Student: The target is the minor tail protein: MGIPNATHKAASDAIAALGDWISVHTGAAGTTGANEATGGGYAREQTSWTSGSTGTNTGDEVEISVAAGTYVEGGIWSASSSGTFVGSEAFDDGDVEVSGSGASISVTPRIVA

The starting binder is: NIEIDMDYSVKSEAARKFLKRLKSLVRKGRKIESKLSDEDKKLLDKLEDRVKKGKSSTKVKREAVEFYKAIQ

A model of the two together, with the target as the first chain:
């Protein structure tokens, strides 16, 4: 292994520094953050990154209000609205189906570098 | 390589009802665990973890049906 843990940590910290606002998406976000959720009281929620020693940043769980529908990815942004898209990934167990009013998805994001 | 992971749980009335039913199914599976194949034991373990973590997705529902059929 040619990359020490301190270097992995620095890389993960750099990515986490790009943003801490978490979104959910009804389709693939691509490289621009497409298909961001709407309705149901939806707004991005801010996580707090905790940096581990080996290149993992773990965000605090955030609760995101959503309308009924199917959600396929979570995303990371630099700001509560607009801002710069940092990246996205599909939810661990496949698409998340939400029904009824007053629903939410709680997301725990993680960055590994 | 850079990886992003998105772990989740759902808070809705429908999700709560589904997870309650799934918990009952897991309990039934545990009662007959000695009769389950290794594959079905692994699925039982996975479903139990999903109950604990509040997982209510298309994959979880499909796997729950699969396990239900396996123990009939």
């Amino acid at each position: 292994m040619g990359i020490p843990n301190a270097t992995h940590k620095a890389a993960s910290d750099a990515i986490a520094a790009l943003g801490d606002w978490i979104s959910v998406h009804t389709g693939a976000a691509g490289t621009t953050g497409a298909n961001e959720a709407t309705g149901g009281g939806y707004a991005r929620e801010q996580t707090s990154w905790t940096s581990g020693s080996t290149g993992t940043n773990t965000g605090d769980e955030v609760e995101i209000s959503v309308a009924a529908g199917t959600y396929v990815e979570g995303g990371i942004w630099s700001a509560s609205s607009s801002g710069t898209f940092v990246g996205s990934e599909a939810f661990d167990d496949g698409d998340v189906e939400v029904s009824g009013s007053g629903a939410s998805i709680s997301v725990t994001p993680r960055i590994v570098a | 390589n850079i990886e992003i992971d998105m772990d989740y749980s759902v808070k809705s009335e429908a999700a709560r009802k589904f997870l309650k039913r799934l918990k009952s199914l897991v309990r039934k599976g545990r009662k007959i665990e000695s009769k389950l194949s290794d594959e079905d034991k692994k699925l039982l373990d996975k479903l139990e973890d999903r109950v604990k973590k509040g997982k209510s997705s298309t994959k979880v529902k499909r796997e729950a049906v699969e396990f239900y059929k396996a123990i009939q």

Tutor: All structures and binding changes here are computed predictions, not measurements.

Student: Is the S12Y candidate expected to keep, gain or lose binding?

Tutor: It is likely to lose binding. A small serine in a binder loop becomes a bulky aromatic. Neither version has a reliable placement on the target, so contacts cannot explain the loss.

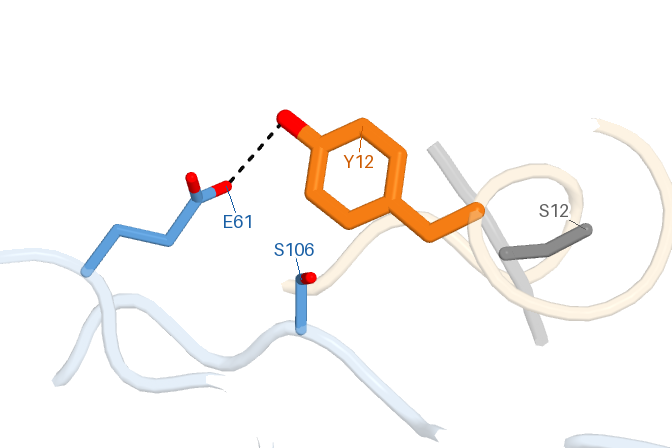
S12Y near target Glu61 and Ser106, with the old binder laid onto the new pose, the old side chain gray, the new one orange and target residues blue. Here and below, any dashes link polar atoms that lie close in one sampled model; only those that persist from model to model count as bonds in the text.

Student: Does D7Y+R50Y lose affinity?

Tutor: No, predicted affinity is about the same. Tyrosines replace an acid in the binder's strand and a base in its second helix, and the docking stays uncertain. Only improvements carry forward, so the starting binder remains the baseline.

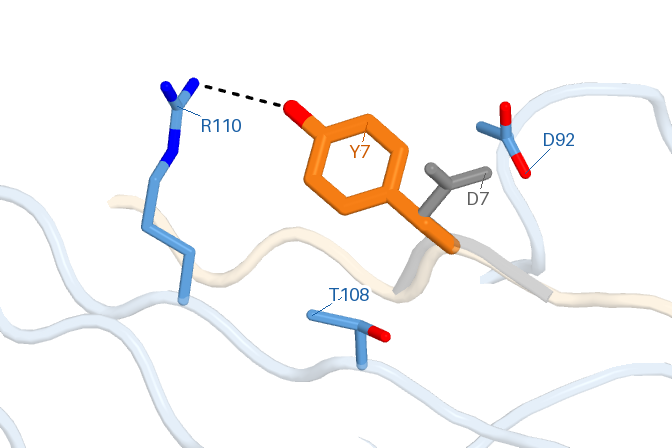
D7Y beside target Asp92, Thr108 and Arg110.

Student: Is I4W+M6A a stronger or weaker binder than the baseline?

Tutor: Weaker, by prediction. One hydrophobic strand residue grows into a large ring system while another shrinks to a methyl group. Either could upset packing, but there is no dependable pose to show it.

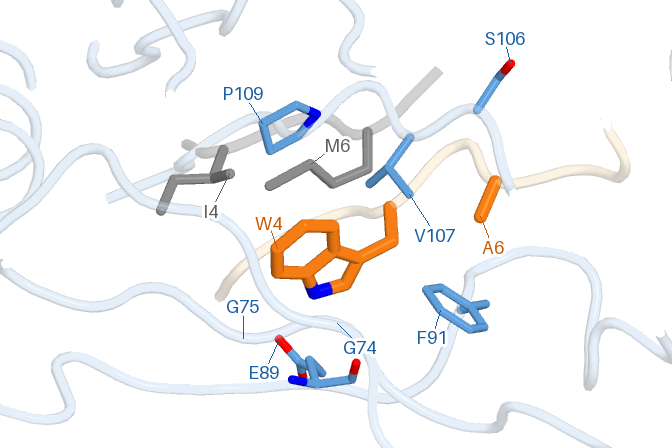
I4W+M6A near target Gly74, Glu89, Phe91 and Pro109, with the old binder laid onto the new pose.

Student: Does K11M+S57L make the association less stable?

Tutor: Yes, the modelled association is less stable. The binder's strand residue Lys11 and loop residue Ser57 both turn hydrophobic. With the placement unresolved, the cause is unclear.

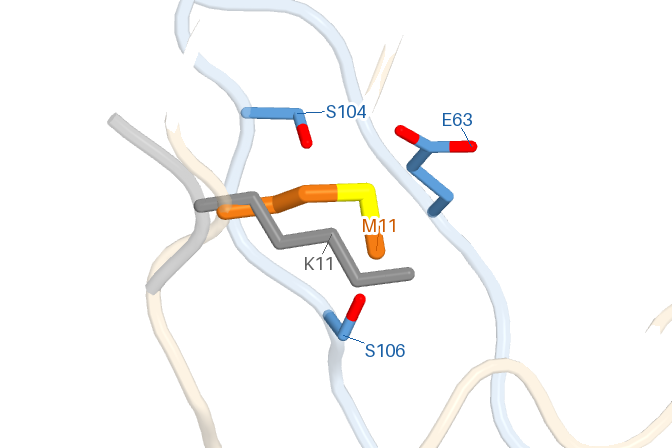
K11M beside target Glu63, Ser104 and Ser106.

Student: What would you expect K42E to do to binding?

Tutor: Probably nothing. This charge reversal lies in the binder's second helix, where Glu42 makes no lasting contact with the target, which fits the unchanged prediction.

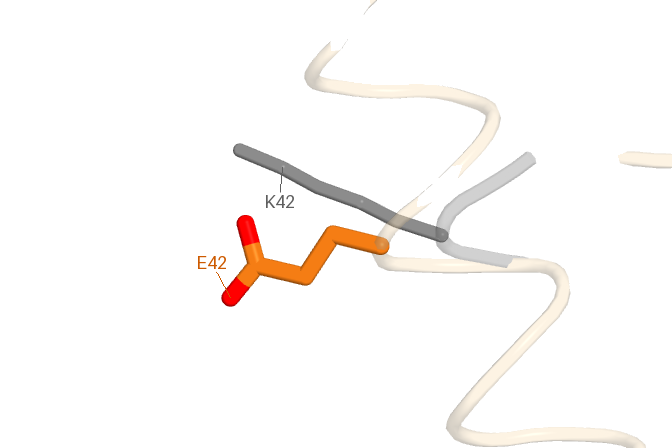
K42E, with no target residue close enough to draw.

Student: Would D5E strengthen the binder's grip?

Tutor: No, computed binding stays roughly where it was. The longer Glu5 in the binder's strand lies against target Arg110, forming a salt bridge and a hydrogen bond between backbones. These contacts bring no clear gain, so the edit is set aside.

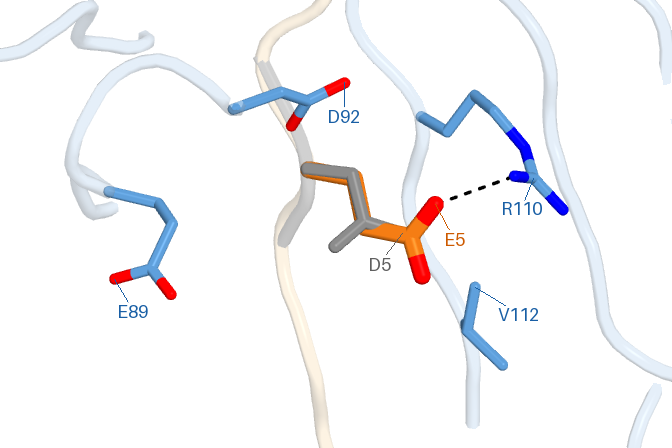
D5E beside target Glu89, Asp92, Arg110 and Val112.

Student: Should M6N+K11L keep, gain or lose binding?

Tutor: It is expected to lose binding. In the binder's strand, hydrophobic Met6 turns polar and Lys11 loses its charge. No trustworthy pose emerges, and the two effects cannot be separated.

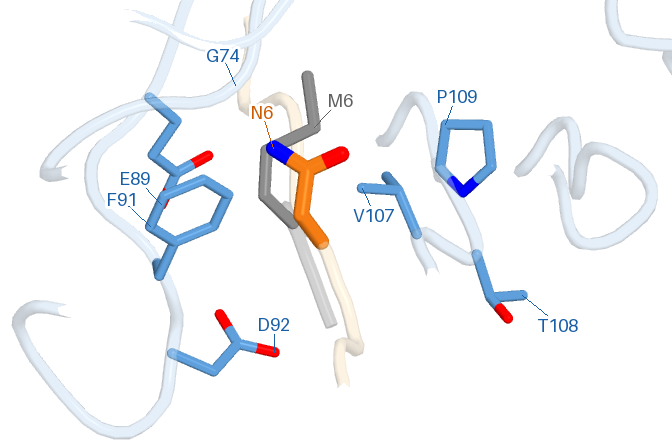
M6N near target Gly74, Glu89, Phe91 and Pro109.

Student: Does R50M cost affinity?

Tutor: No, affinity is predicted to hold. Methionine keeps a long side chain in the binder's second helix but drops the charge. The docking is still uncertain, and the baseline stands.

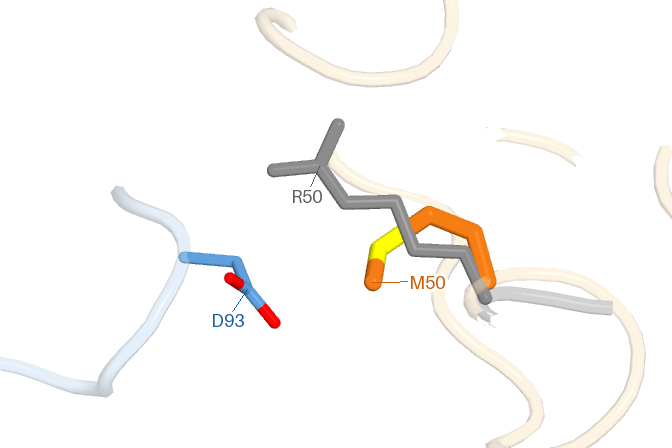
R50M beside target Asp93.

Student: Is Y8K+S9Y stronger or weaker than the baseline?

Tutor: Weaker, in the model. The binder's strand trades its ring at position 8 for a charge and gains a ring at 9. Strand neighbours point opposite ways, so one ring may not stand in for the other, though no settled pose confirms this.

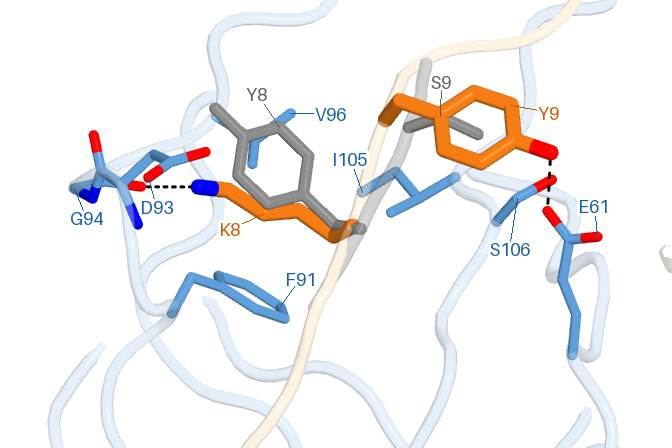
Y8K+S9Y near target Glu61, Phe91, Val96, Ile105 and Ser106.

Student: Does D5L+S9M destabilize the association?

Tutor: No, predicted stability is about the same. The binder's Leu5 and Met9 form backbone hydrogen bonds with target Arg110 and Ser106 respectively, and Leu5 also rests against Arg110. Such bonds need no particular side chain, and neither new residue offers a charge. Neither edit is kept.

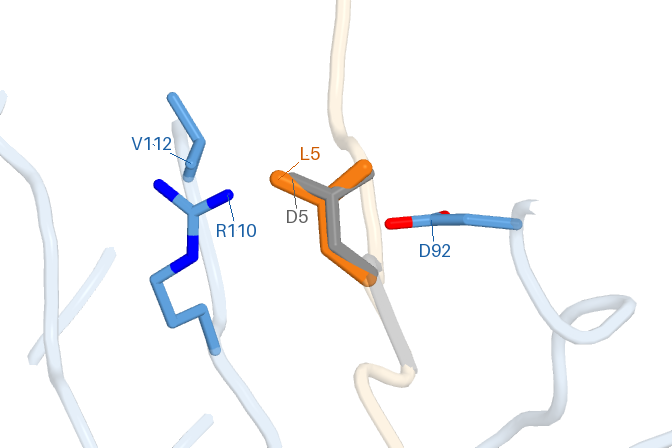
D5L beside target Asp92, Arg110 and Val112.

Student: What do you expect from D7S+V10P?

Tutor: I expect weaker binding. Both edits sit in the binder's strand. Proline lacks the backbone NH used in strand pairing, making it a plausible cause, but Asp7 also loses its charge and the placement is uncertain.

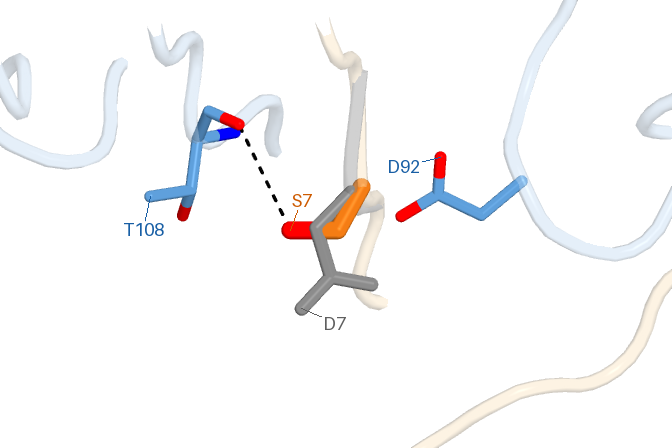
D7S beside target Asp92 and Thr108.

Student: Would I4A+D7H tighten the grip?

Tutor: No, the modelled grip weakens. The binder's strand loses hydrophobic bulk at position 4 and an acid at 7. There are no reliable contacts to show which matters.

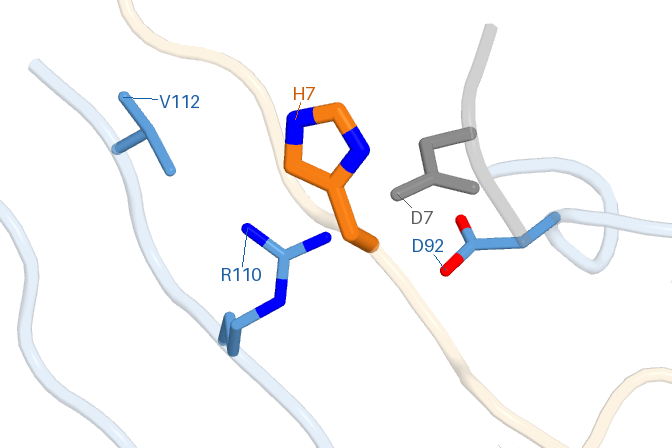
D7H near target Asp92, Arg110 and Val112, with the old binder laid onto the new pose.

Student: Is S9K+S56V likely to keep, gain or lose binding?

Tutor: It is predicted to gain a great deal, and becomes the baseline. Where the starting binder has no clear placement, this candidate's strand residue Lys9 forms a salt bridge with target Glu61 and a backbone hydrogen bond with target Ser106. Val56, in a binder loop, bonds backbone to backbone with target Glu97. Anchoring two separate sites may settle the binder, though neither edit can take sole credit.

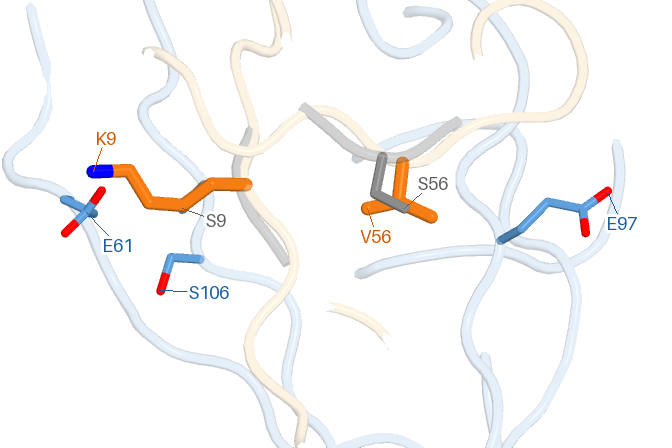
S9K+S56V with target Glu61, Glu97 and Ser106.

Student: Does adding D5E+V26I lose affinity?

Tutor: No, computed affinity rises, and both edits join the baseline. The binder's Glu5 keeps the backbone bond, packing and salt bridge that Asp5 makes with target Arg110. Position 26, in the binder's first helix, has no persistent target contact before or after, so the contacts leave the gain unexplained. D5E alone makes little difference in the starting binder, but that different background does not isolate V26I.

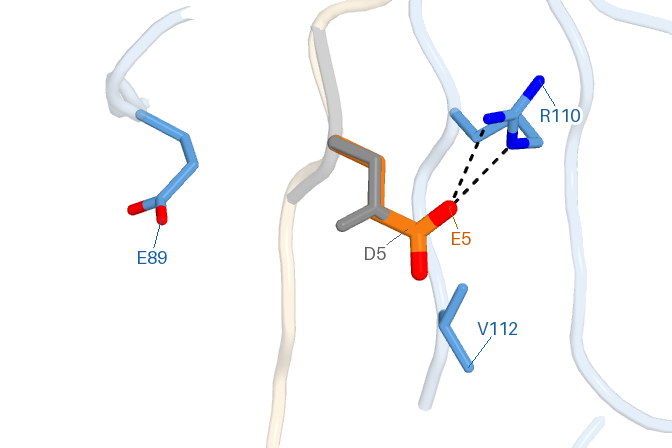
D5E beside target Glu89, Arg110 and Val112.

Student: Is M6I+K11S stronger or weaker than this baseline?

Tutor: It is predicted to be weaker, and is dropped. The binder's Met6 nestles against target Gly74, Gly75, Ile76, Glu89, Phe91 and Pro109, while the shorter, branched Ile6 misses Gly75 and Ile76. Binder positions 6 and 11 keep their backbone bonds to target Asp92 and Ser104. Lost reach may be the cause, or the lost charge at 11. New contacts elsewhere, including a salt bridge from binder Lys61 to target Glu97, do not compensate.

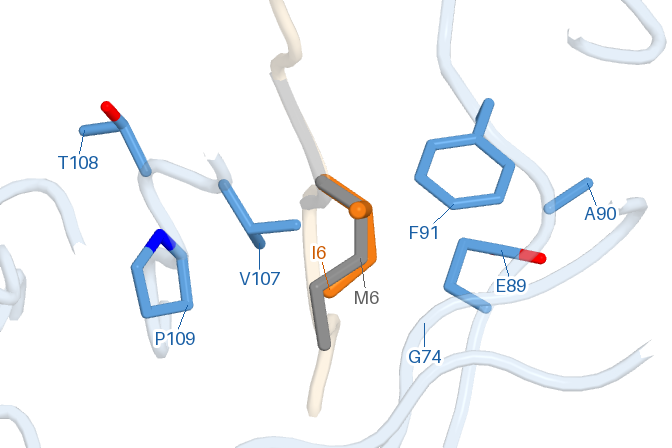
M6I near target Gly74, Glu89, Phe91 and Pro109.

Student: Does K9L+K11D make the association less stable?

Tutor: Yes, far less stable in the model. In the baseline, these strand lysines make backbone bonds with target Ser106 and Ser104, whereas this candidate has no reliable placement. Removing positive charges and adding an acid near target Glu61 and Glu63 plausibly turns attraction into repulsion.

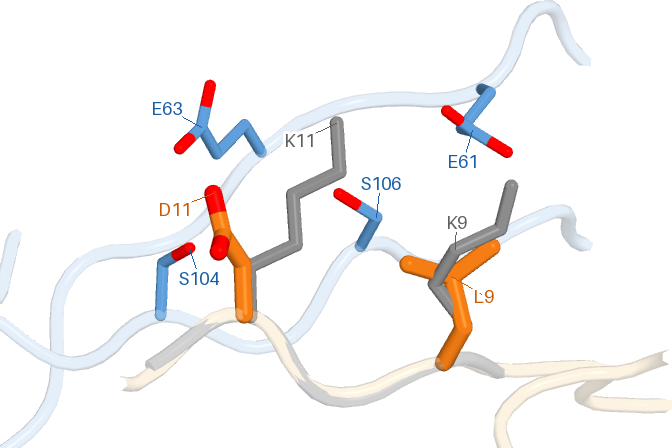
K9L+K11D near target Glu61, Glu63, Ser104 and Ser106.

Student: What would K9A+S57M do to binding, if anything?

Tutor: It is expected to weaken it greatly, so the baseline stays. Before the edits, binder Lys9 pairs with the backbone of target Ser106, and the binder's loop residue Ser57 hydrogen-bonds to the backbone of target Asp93 and touches Gly94. Afterwards, the docking is uncertain. Methionine cannot replace serine's hydroxyl and alanine has no charge, so either could contribute.

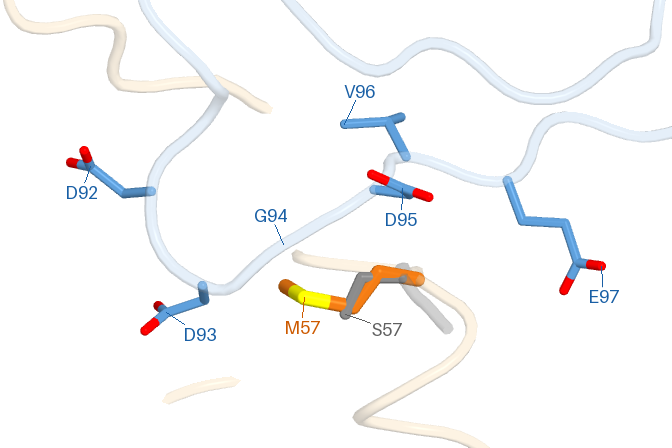
S57M beside the target stretch from Asp92 to Glu97.

Student: Would L19H strengthen the grip?

Tutor: Yes, predicted binding strengthens, and the edit is kept. Neither leucine nor histidine at this site in the binder's first helix touches the target consistently. Elsewhere, binder Lys9 gains packing against target Ser106, and binder Lys11 gains a salt bridge with target Glu63. The effect seems indirect, perhaps a shift in how the helix supports the strand.

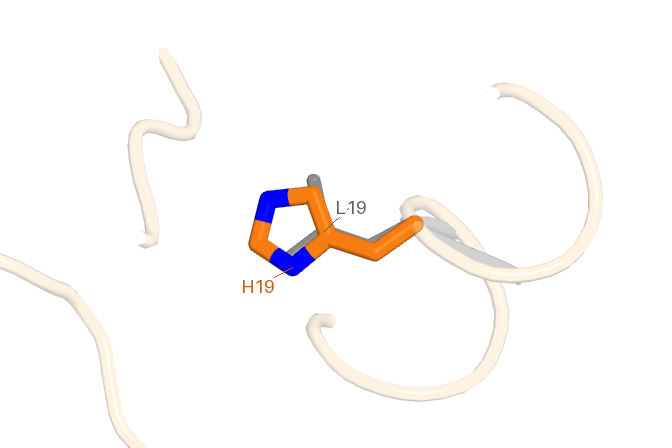
L19H, with no target residue close enough to draw.

Student: Which design comes out best overall?

Tutor: The one carrying D5E+S9K+L19H+V26I+S56V. It has a confidently modelled interface and is predicted to bind far better than the start.

Its sequence is: NIEIEMDYKVKSEAARKFHKRLKSLIRKGRKIESKLSDEDKKLLDKLEDRVKKGKVSTKVKREAVEFYKAIQ

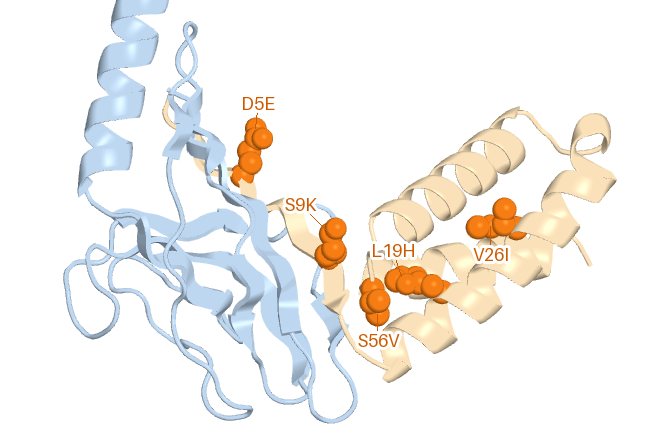
The whole final complex, with the target pale blue, the binder pale orange and side chains that differ from the start as orange spheres.

Student: What does this target want from a binder?

Tutor: The predictions favor a strand that pairs with the target's backbone from Ser104 to Val112, through binder positions 3, 5, 7, 9 and 11. Complementary charges appear to suit this face: binder Glu5 meets target Arg110, and binder Lys9 and Lys11 meet target Glu61 and Glu63.

On the strand's other face, they favor sizeable hydrophobic side chains. Binder Ile4 covers target Ile76 and Gly87 to Glu89, the flexible Met6 reaches target Gly75, Ile76 and Phe91, and the aromatic Tyr8 lies against target Phe91, Val96 and Ile105.

A second patch holds the target's acidic stretch from Asp92 to Glu97. Binder Val56, Ser57 and Thr58 hydrogen-bond to its backbone, while binder Arg50, Lys55 and Lys61 supply salt bridges.

The predictions disfavor candidates that shorten the binder's Met6, replace Ile4 or Tyr8, remove Lys9 or Lys11, put proline in the strand, or enlarge Ser12 or Ser57. Apart from Ser12, these warnings come from paired edits, so each is an inference.